Reading mutations in a nanobody against ATG12

The target is the ubiquitin-like protein ATG12 from Stramenopiles, or possibly one domain of it. The site comprises a short helix, nearby loops and a stretch near the N-terminus.

Target sequence: MSDPSSENANTNGQGNPAAEEKVKVHFVAVGSAPMMKKTKFQIGADQRFSSVITFLRKILKLSGTGSSLFLYCNSAFAPGPDECVGDLRDCFNVRGELVINYSLQEAWG

Starting nanobody: EVQLVESGGGLVQPGGSLRLSCAASGFTFSYHHMSWVRQAPGKGLEWIGRIYTDGYTLYNPSLESLVTISRDNSKNTLYLQMNSLRAEDTATYYCAREEPVRIGGIVQMQQTVWGQGTTVTVSS

Predicted complex (target, then binder):
């Protein structure tokens, strides 16, 4: 293919981030979800989203309870556990932060 | 019809500056993240940076000190300012619209609409 529409550009600043890079994550409670005193955290850009889920469940004291917890970027996209935090920051950046909404109820109708 | 048209390329001497423009049409420009990408002769694509709908910018770390991306939503225009140009900056420069795309269960930004490019030659 002779035009650039058939290839992605080099992913510097996209995809796999440099080691030790951090992403500012802002957790926002939705509906009846418990609010937290501290809502902003630095999370390694190379971390998988599963680590974010585990971290949040621990803070909310939901570890091992089986309770449902739903996380969304931009109130619409539910990241999978294998998503890279750096990729999510790239895709869903809001003024330099990755904003994650969390709810005890599923947001999809 | 969705179109991106770059302009402002040309011959410039080493150490010079150049501002490229990208005129967008056929879509609501202010709703979309935009990027610049370049390709030097005989080389692969090199991502320069992105500007989000809110004006926040991310840059390729190797180019961050040389470039500034801006947008004017009232004019549907994306800009690339380049300073202290060197021979290695000789390339075709493309603007692109970027969107989150899921591929193989992973979401990543992708350039989904491309312009035709404008050529910058840095030579004495």
């Amino acid at each position: 293919m002779s035009d650039p529409s058939s290839e992605n550009a080099n992913t510097n600043g996209q995809g796999n981030p440099a080691a030790e890079e951090k992403v500012k994550v802002h957790f926002v409670a939705v509906g009846s979800a418990p609010m937290m005193k501290k809502t902003k955290f630095q999370i390694g850009a190379d971390q998988r989203f599963s680590s974010v889920i585990t971290f949040l469940r621990k803070i909310l004291k939901l570890s091992g309870t089986g309770s449902s917890l739903f996380l969304y970027c931009n109130s619409a996209f539910a990241p999978g556990p294998d998503e890279c935090v750096g990729d999510l920051r790239d895709c869903f950046n809001v003024r330099g932060e990755l904003v994650i909404n969390y709810s005890l109820q599923e947001a999809w109708g | 019809e969705v179109q991106l048209v770059e302009s402002g390329g040309g011959l410039v001497q080493p150490g010079g500056s150049l501002r490229l423009s990208c005129a967008a049409s056929g879509f609501t420009f202010s709703y979309h993240h935009m990027s610049w990408v370049r390709q030097a002769p005989g080389k692969g694509l090199e991502w320069i940076g992105r500007i989000y709908t809110d004006g926040y910018t991310l840059y390729n770390p190797s180019l961050e000190s040389l470039v500034t991306i801006s947008r004017d939503n009232s004019k549907n225009t994306l800009y690339l300012q380049m300073n202290s140009l060197r021979a290695e900056d000789t390339a075709t420069y493309y603007c692109a619209r970027e969107e989150p795309v899921r591929i193989g269960g992973i979401v990543q930004m992708q350039q989904t609409v491309w312009g035709q490019g404008t050529t910058v030659t840095v030579s004495s």

Residues are numbered sequentially along each chain, not by an antibody scheme. The binder's CDR2 and CDR3 loops gather around the target helix D87 to F92, while its framework meets the N-terminal stretch. All structures and outcomes here are computed, and none is measured. Each mutant is built on and compared with the incumbent, the best design so far.

Problem: What happens when R102H puts histidine into CDR3?

Solution: Predicted affinity is far lower. The arginine rests against target F77, whereas the mutant cannot be placed reliably. Histidine is shorter and mostly uncharged, so lost reach or charge may be responsible.

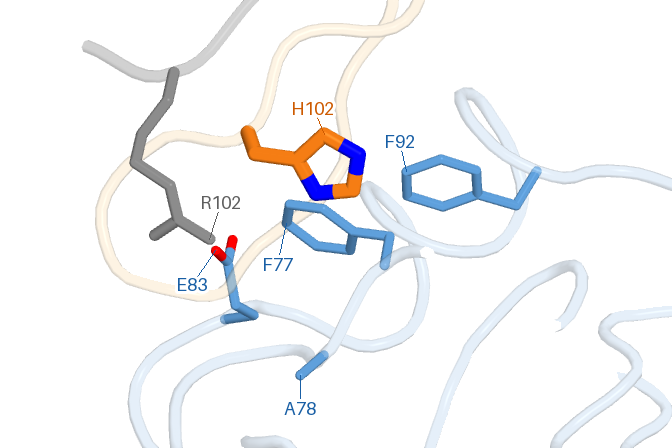
R102H overlaid on the incumbent's pose near target F77, E83 and F92, with the old side chain gray, the new one orange and target residues blue. The close-ups each come from a single predicted structure, whose polar contacts are dashed; the text counts only contacts that most of the models share.

Problem: How does Q108M, also in CDR3, fare?

Solution: The mutant is much less likely to bind, by the model, and has no dependable position. Glutamine donates a hydrogen bond to target D87. Methionine cannot, and may be too greasy for these polar surroundings.

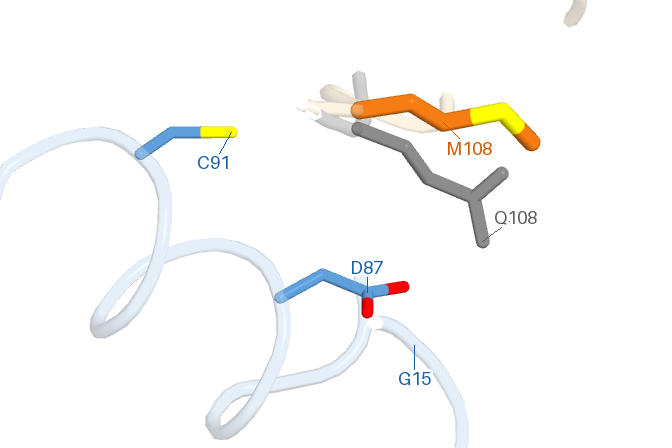
Q108M overlaid on the incumbent's pose, with target G15, D87 and C91.

Problem: What does V107W do in CDR3?

Solution: The modelled interface improves, and this mutant becomes the incumbent. Valine touches target F77, E83, C91 and F92. Tryptophan concentrates on the two phenylalanines and keeps the backbone hydrogen bond to E83, suggesting that a broad ring suits this aromatic patch. Elsewhere, binder Y52 gains a hydrogen bond to target N93, while binder I106 leaves target D82 and binder Q108 loses its bond to target D87.

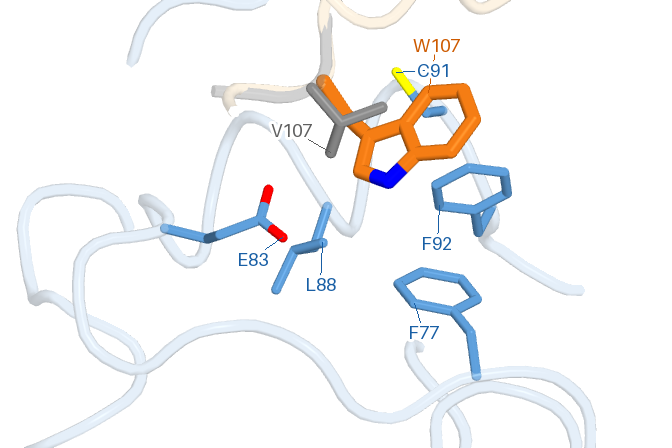
V107W among target F77, E83, C91 and F92.

Problem: What follows from L58D in CDR2?

Solution: Predicted binding is far worse. Leucine only grazes target R89 and D90, and the mutant finds no trustworthy placement. An added negative charge near D90 is a plausible cause.

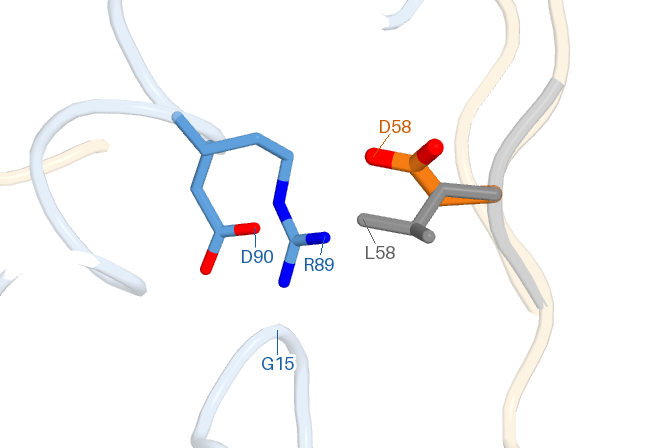
L58D superimposed on the incumbent's pose, near target R89 and D90.

Problem: How does CDR3 respond to I106R?

Solution: Predicted affinity is higher, and the mutation is carried forward. Isoleucine leans on target E83, whereas arginine forms a salt bridge with target D87. A positive side chain appears to match this acidic surface better than a hydrocarbon does.

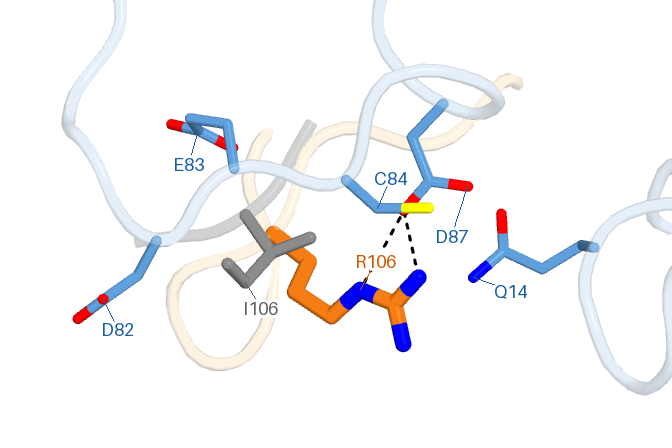
I106R beside target D82, E83 and D87.

Problem: What comes of reversing a CDR2 charge with D54R?

Solution: The modelled interface deteriorates sharply. Aspartate lies against target R95 and hydrogen-bonds to its backbone. The new arginine brings its own positive charge close to R95, so repulsion is the likely explanation.

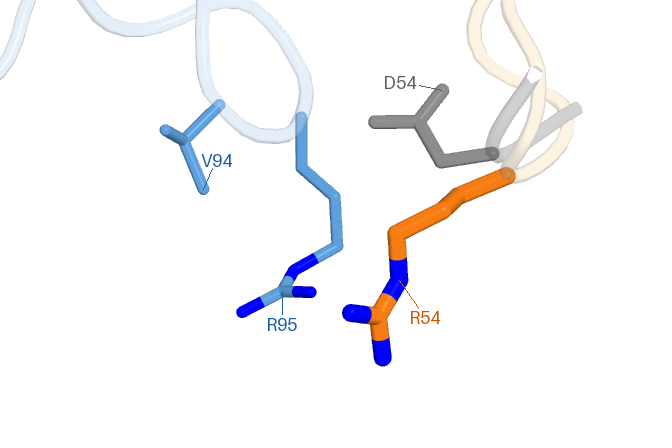
D54R with target V94 and R95.

Problem: And what of Y56R, further along CDR2?

Solution: This mutant is predicted to bind far worse. Tyrosine covers target N93, R95 and G96, but with arginine the model settles on no convincing arrangement. Trading a flat ring for a positive charge beside R95 probably accounts for this.

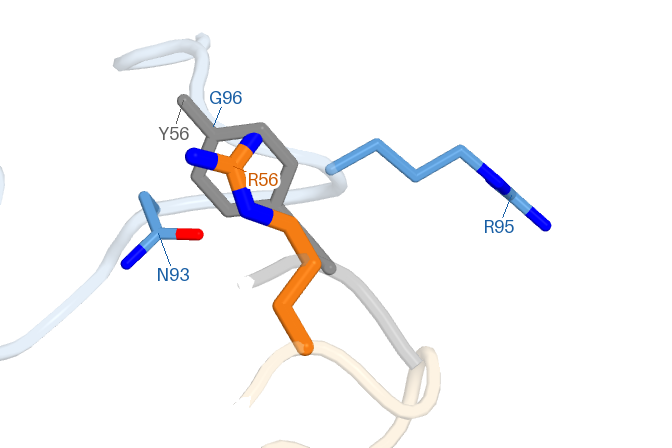
Y56R with target N93, R95 and G96.

Problem: How does the CDR2 pair R50D/D54Y compare?

Solution: Predicted affinity is much lower, and the binding geometry becomes uncertain. Binder R50 skims target D90, where an aspartate could be repelled, and tyrosine removes the negative charge beside target R95. Either mutation could be at fault.

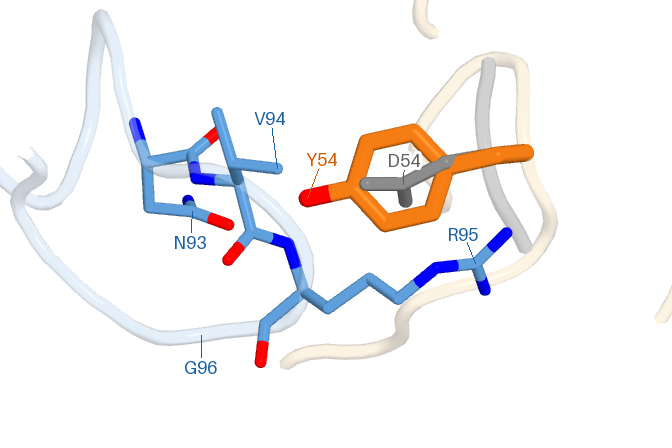
D54Y overlaid on the incumbent's pose, with target N93 to G96.

Problem: What about D54E/P100F, which alters both CDR2 and CDR3?

Solution: By the model, binding is far less likely, with no clear placement. Glutamate keeps the charge beside target R95 but lengthens the side chain. Phenylalanine replaces a compact, loop-stiffening proline nestled against target C91 and F92. Both could disturb the fit, and their effects cannot be separated.

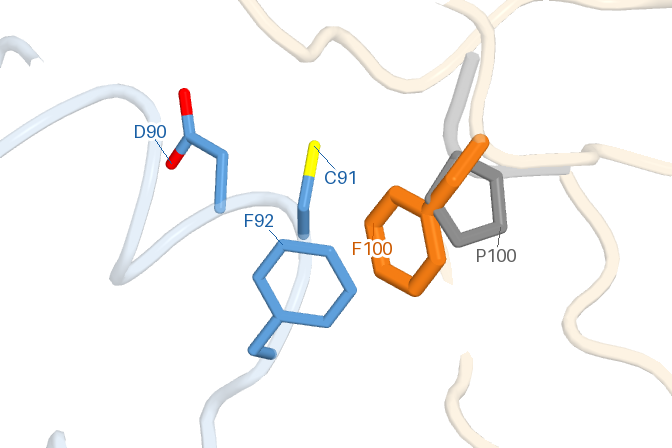
P100F superimposed on the incumbent's pose, beside target D90, C91 and F92.

Problem: What is the effect of Y52D/D54R in CDR2?

Solution: Predicted binding is much worse, and no reliable complex emerges. Binder Y52 contacts target D90 and N93, hydrogen-bonding to the D90 backbone and to N93. Losing it may hurt, but D54R is very damaging alone, so the cost of Y52D is unknown.

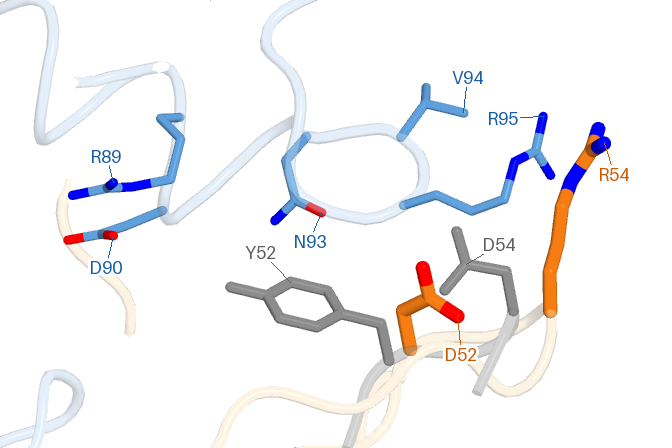
Y52D/D54R with target D90, N93 and R95.

Problem: How does L58A/R102K, spanning CDR2 and CDR3, turn out?

Solution: It is predicted to bind better and takes over as incumbent. Alanine gives up leucine's faint contact with target D90. Binder R102 by now forms a salt bridge with target E83, which lysine preserves, and binder W107 gains a hydrogen bond to E83. Better engagement of that glutamate may explain the gain, though neither mutation can claim it alone.

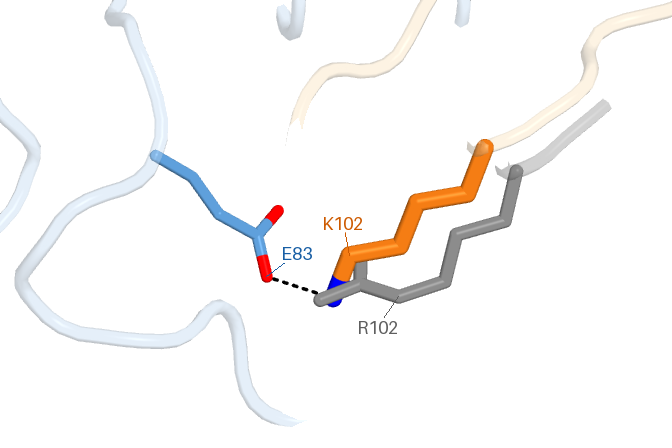
R102K with target E83.

Problem: What does a larger CDR2 ring, Y52W, bring?

Solution: Predicted affinity is lower. Tryptophan still touches target D90 and N93 and bonds to the D90 backbone, but the hydrogen bond to N93 disappears, as does the contact of framework W47 with target N10. Tyrosine seems the better match for these polar partners.

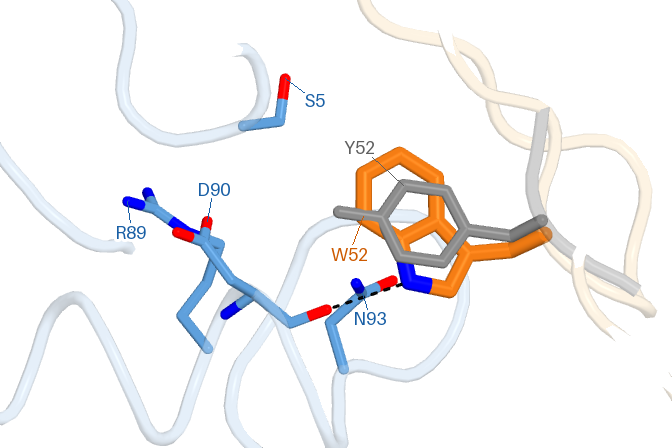
Y52W near target R89, D90 and N93.

Problem: Where does Q108R in CDR3 lead?

Solution: Predicted binding is about the same, so the incumbent stays. Glutamine now only brushes target N8, Q14 and C91, while arginine lies along Q14 and hydrogen-bonds to its backbone. Binder W107 regains contact with target F77, but binder W47 loses target N10. These changes may cancel out.

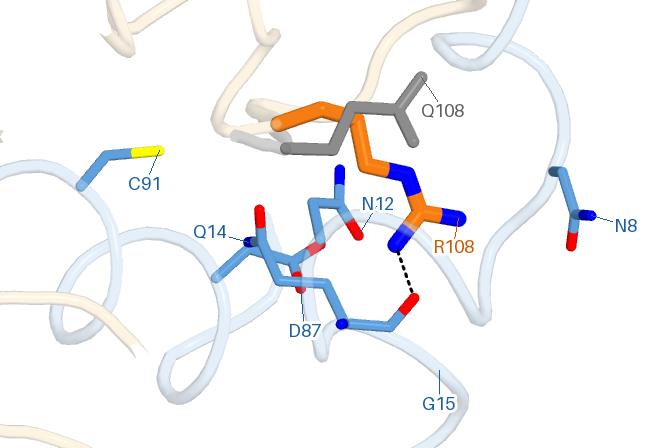
Q108R among target N8, Q14, D87 and C91.

Problem: What results from the CDR3 pair M109Y/Q110S?

Solution: The modelled interface deteriorates badly, leaving the binder's position in doubt. Methionine sits against target C91, whereas glutamine scarcely reaches target N8. A rigid ring may fit poorly where flexible methionine lay, but the serine could also contribute.

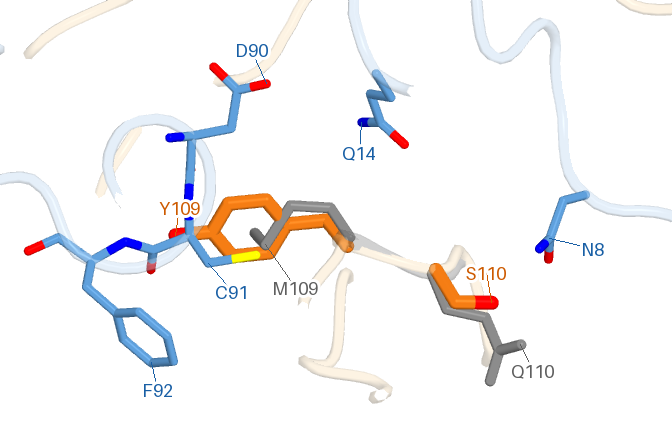
M109Y/Q110S overlaid on the incumbent's pose, with target N8, D90 and C91.

Problem: How does Q110Y behave in the same loop?

Solution: Predicted affinity is essentially unchanged, and the mutation is not kept. Tyrosine makes fuller contact with target N8 than glutamine does. In the framework, L45 picks up target E7 while W47 loses target N10, apparently an even exchange.

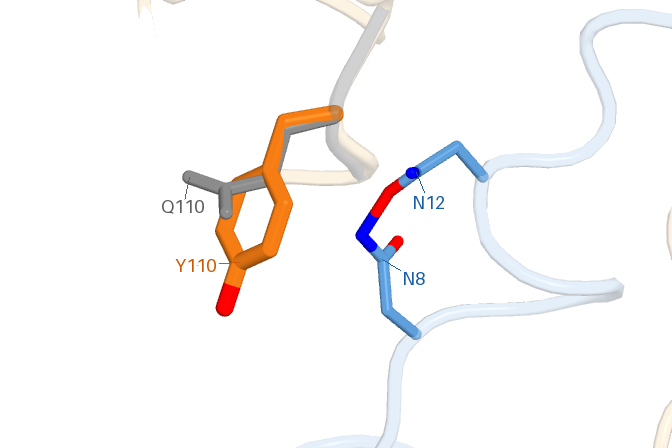
Q110Y with target N8 and N12.

Problem: What happens with Y56R/K102N, across CDR2 and CDR3?

Solution: The model finds it far less likely to bind and cannot position it with confidence. The mutations remove the ring against target R95 and G96 and the charge paired with target E83. Y56R alone is severely harmful in an earlier incumbent, so this says little about asparagine.

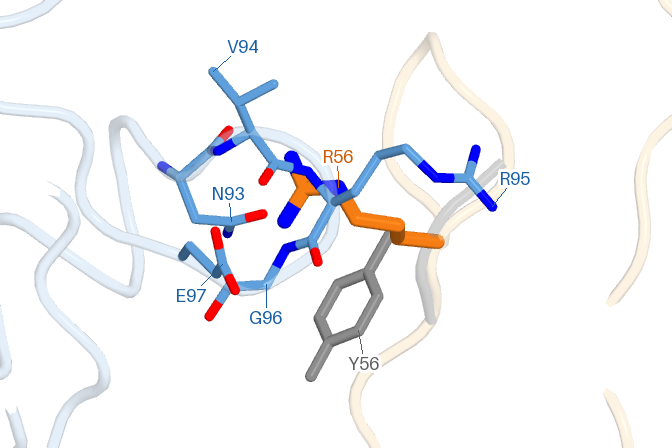
Y56R superimposed on the incumbent's pose, near target N93, R95 and G96.

The best design overall carries L58A/R102K/I106R/V107W. It is predicted to bind far better than the start, with moderate confidence in the modelled interface.

Final sequence: EVQLVESGGGLVQPGGSLRLSCAASGFTFSYHHMSWVRQAPGKGLEWIGRIYTDGYTAYNPSLESLVTISRDNSKNTLYLQMNSLRAEDTATYYCAREEPVKIGGRWQMQQTVWGQGTTVTVSS

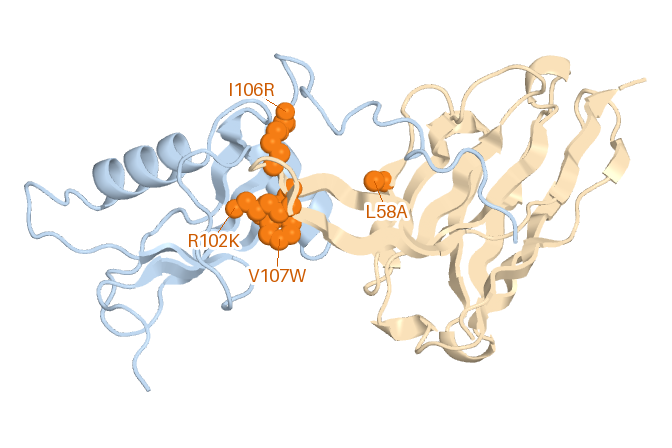
The whole final complex, with the target pale blue, the binder pale orange and side chains that differ from the start as orange spheres.

In CDR3, the predictions favor positive charges beside a hydrophobic center. Binder K102 and R106 pair with target E83 and D87, although R106 also comes near the like-charged target R48. Aromatic W107, compact P100 and flexible M109 cover target C91 and F92. Rings at binder positions 100 and 109 look risky, but that evidence comes only from double mutants.

In CDR2, they favor tyrosine at 52 for hydrogen bonding to target D90 and N93, aspartate at 54 beside target R95, and tyrosine at 56 over target R95 and G96. Small, neutral alanine is acceptable at 58. Framework V37, L45, W47, Y94 and W114 meet target P4, A9 and N10, but their preferences are untested.

The predictions argue against arginine at binder positions 54 and 56, aspartate at 58, histidine at 102 and tryptophan at 52. Position 108 seems best kept polar, and extra contact with the target's N-terminal stretch from 108 or 110 brings no clear gain in predicted affinity.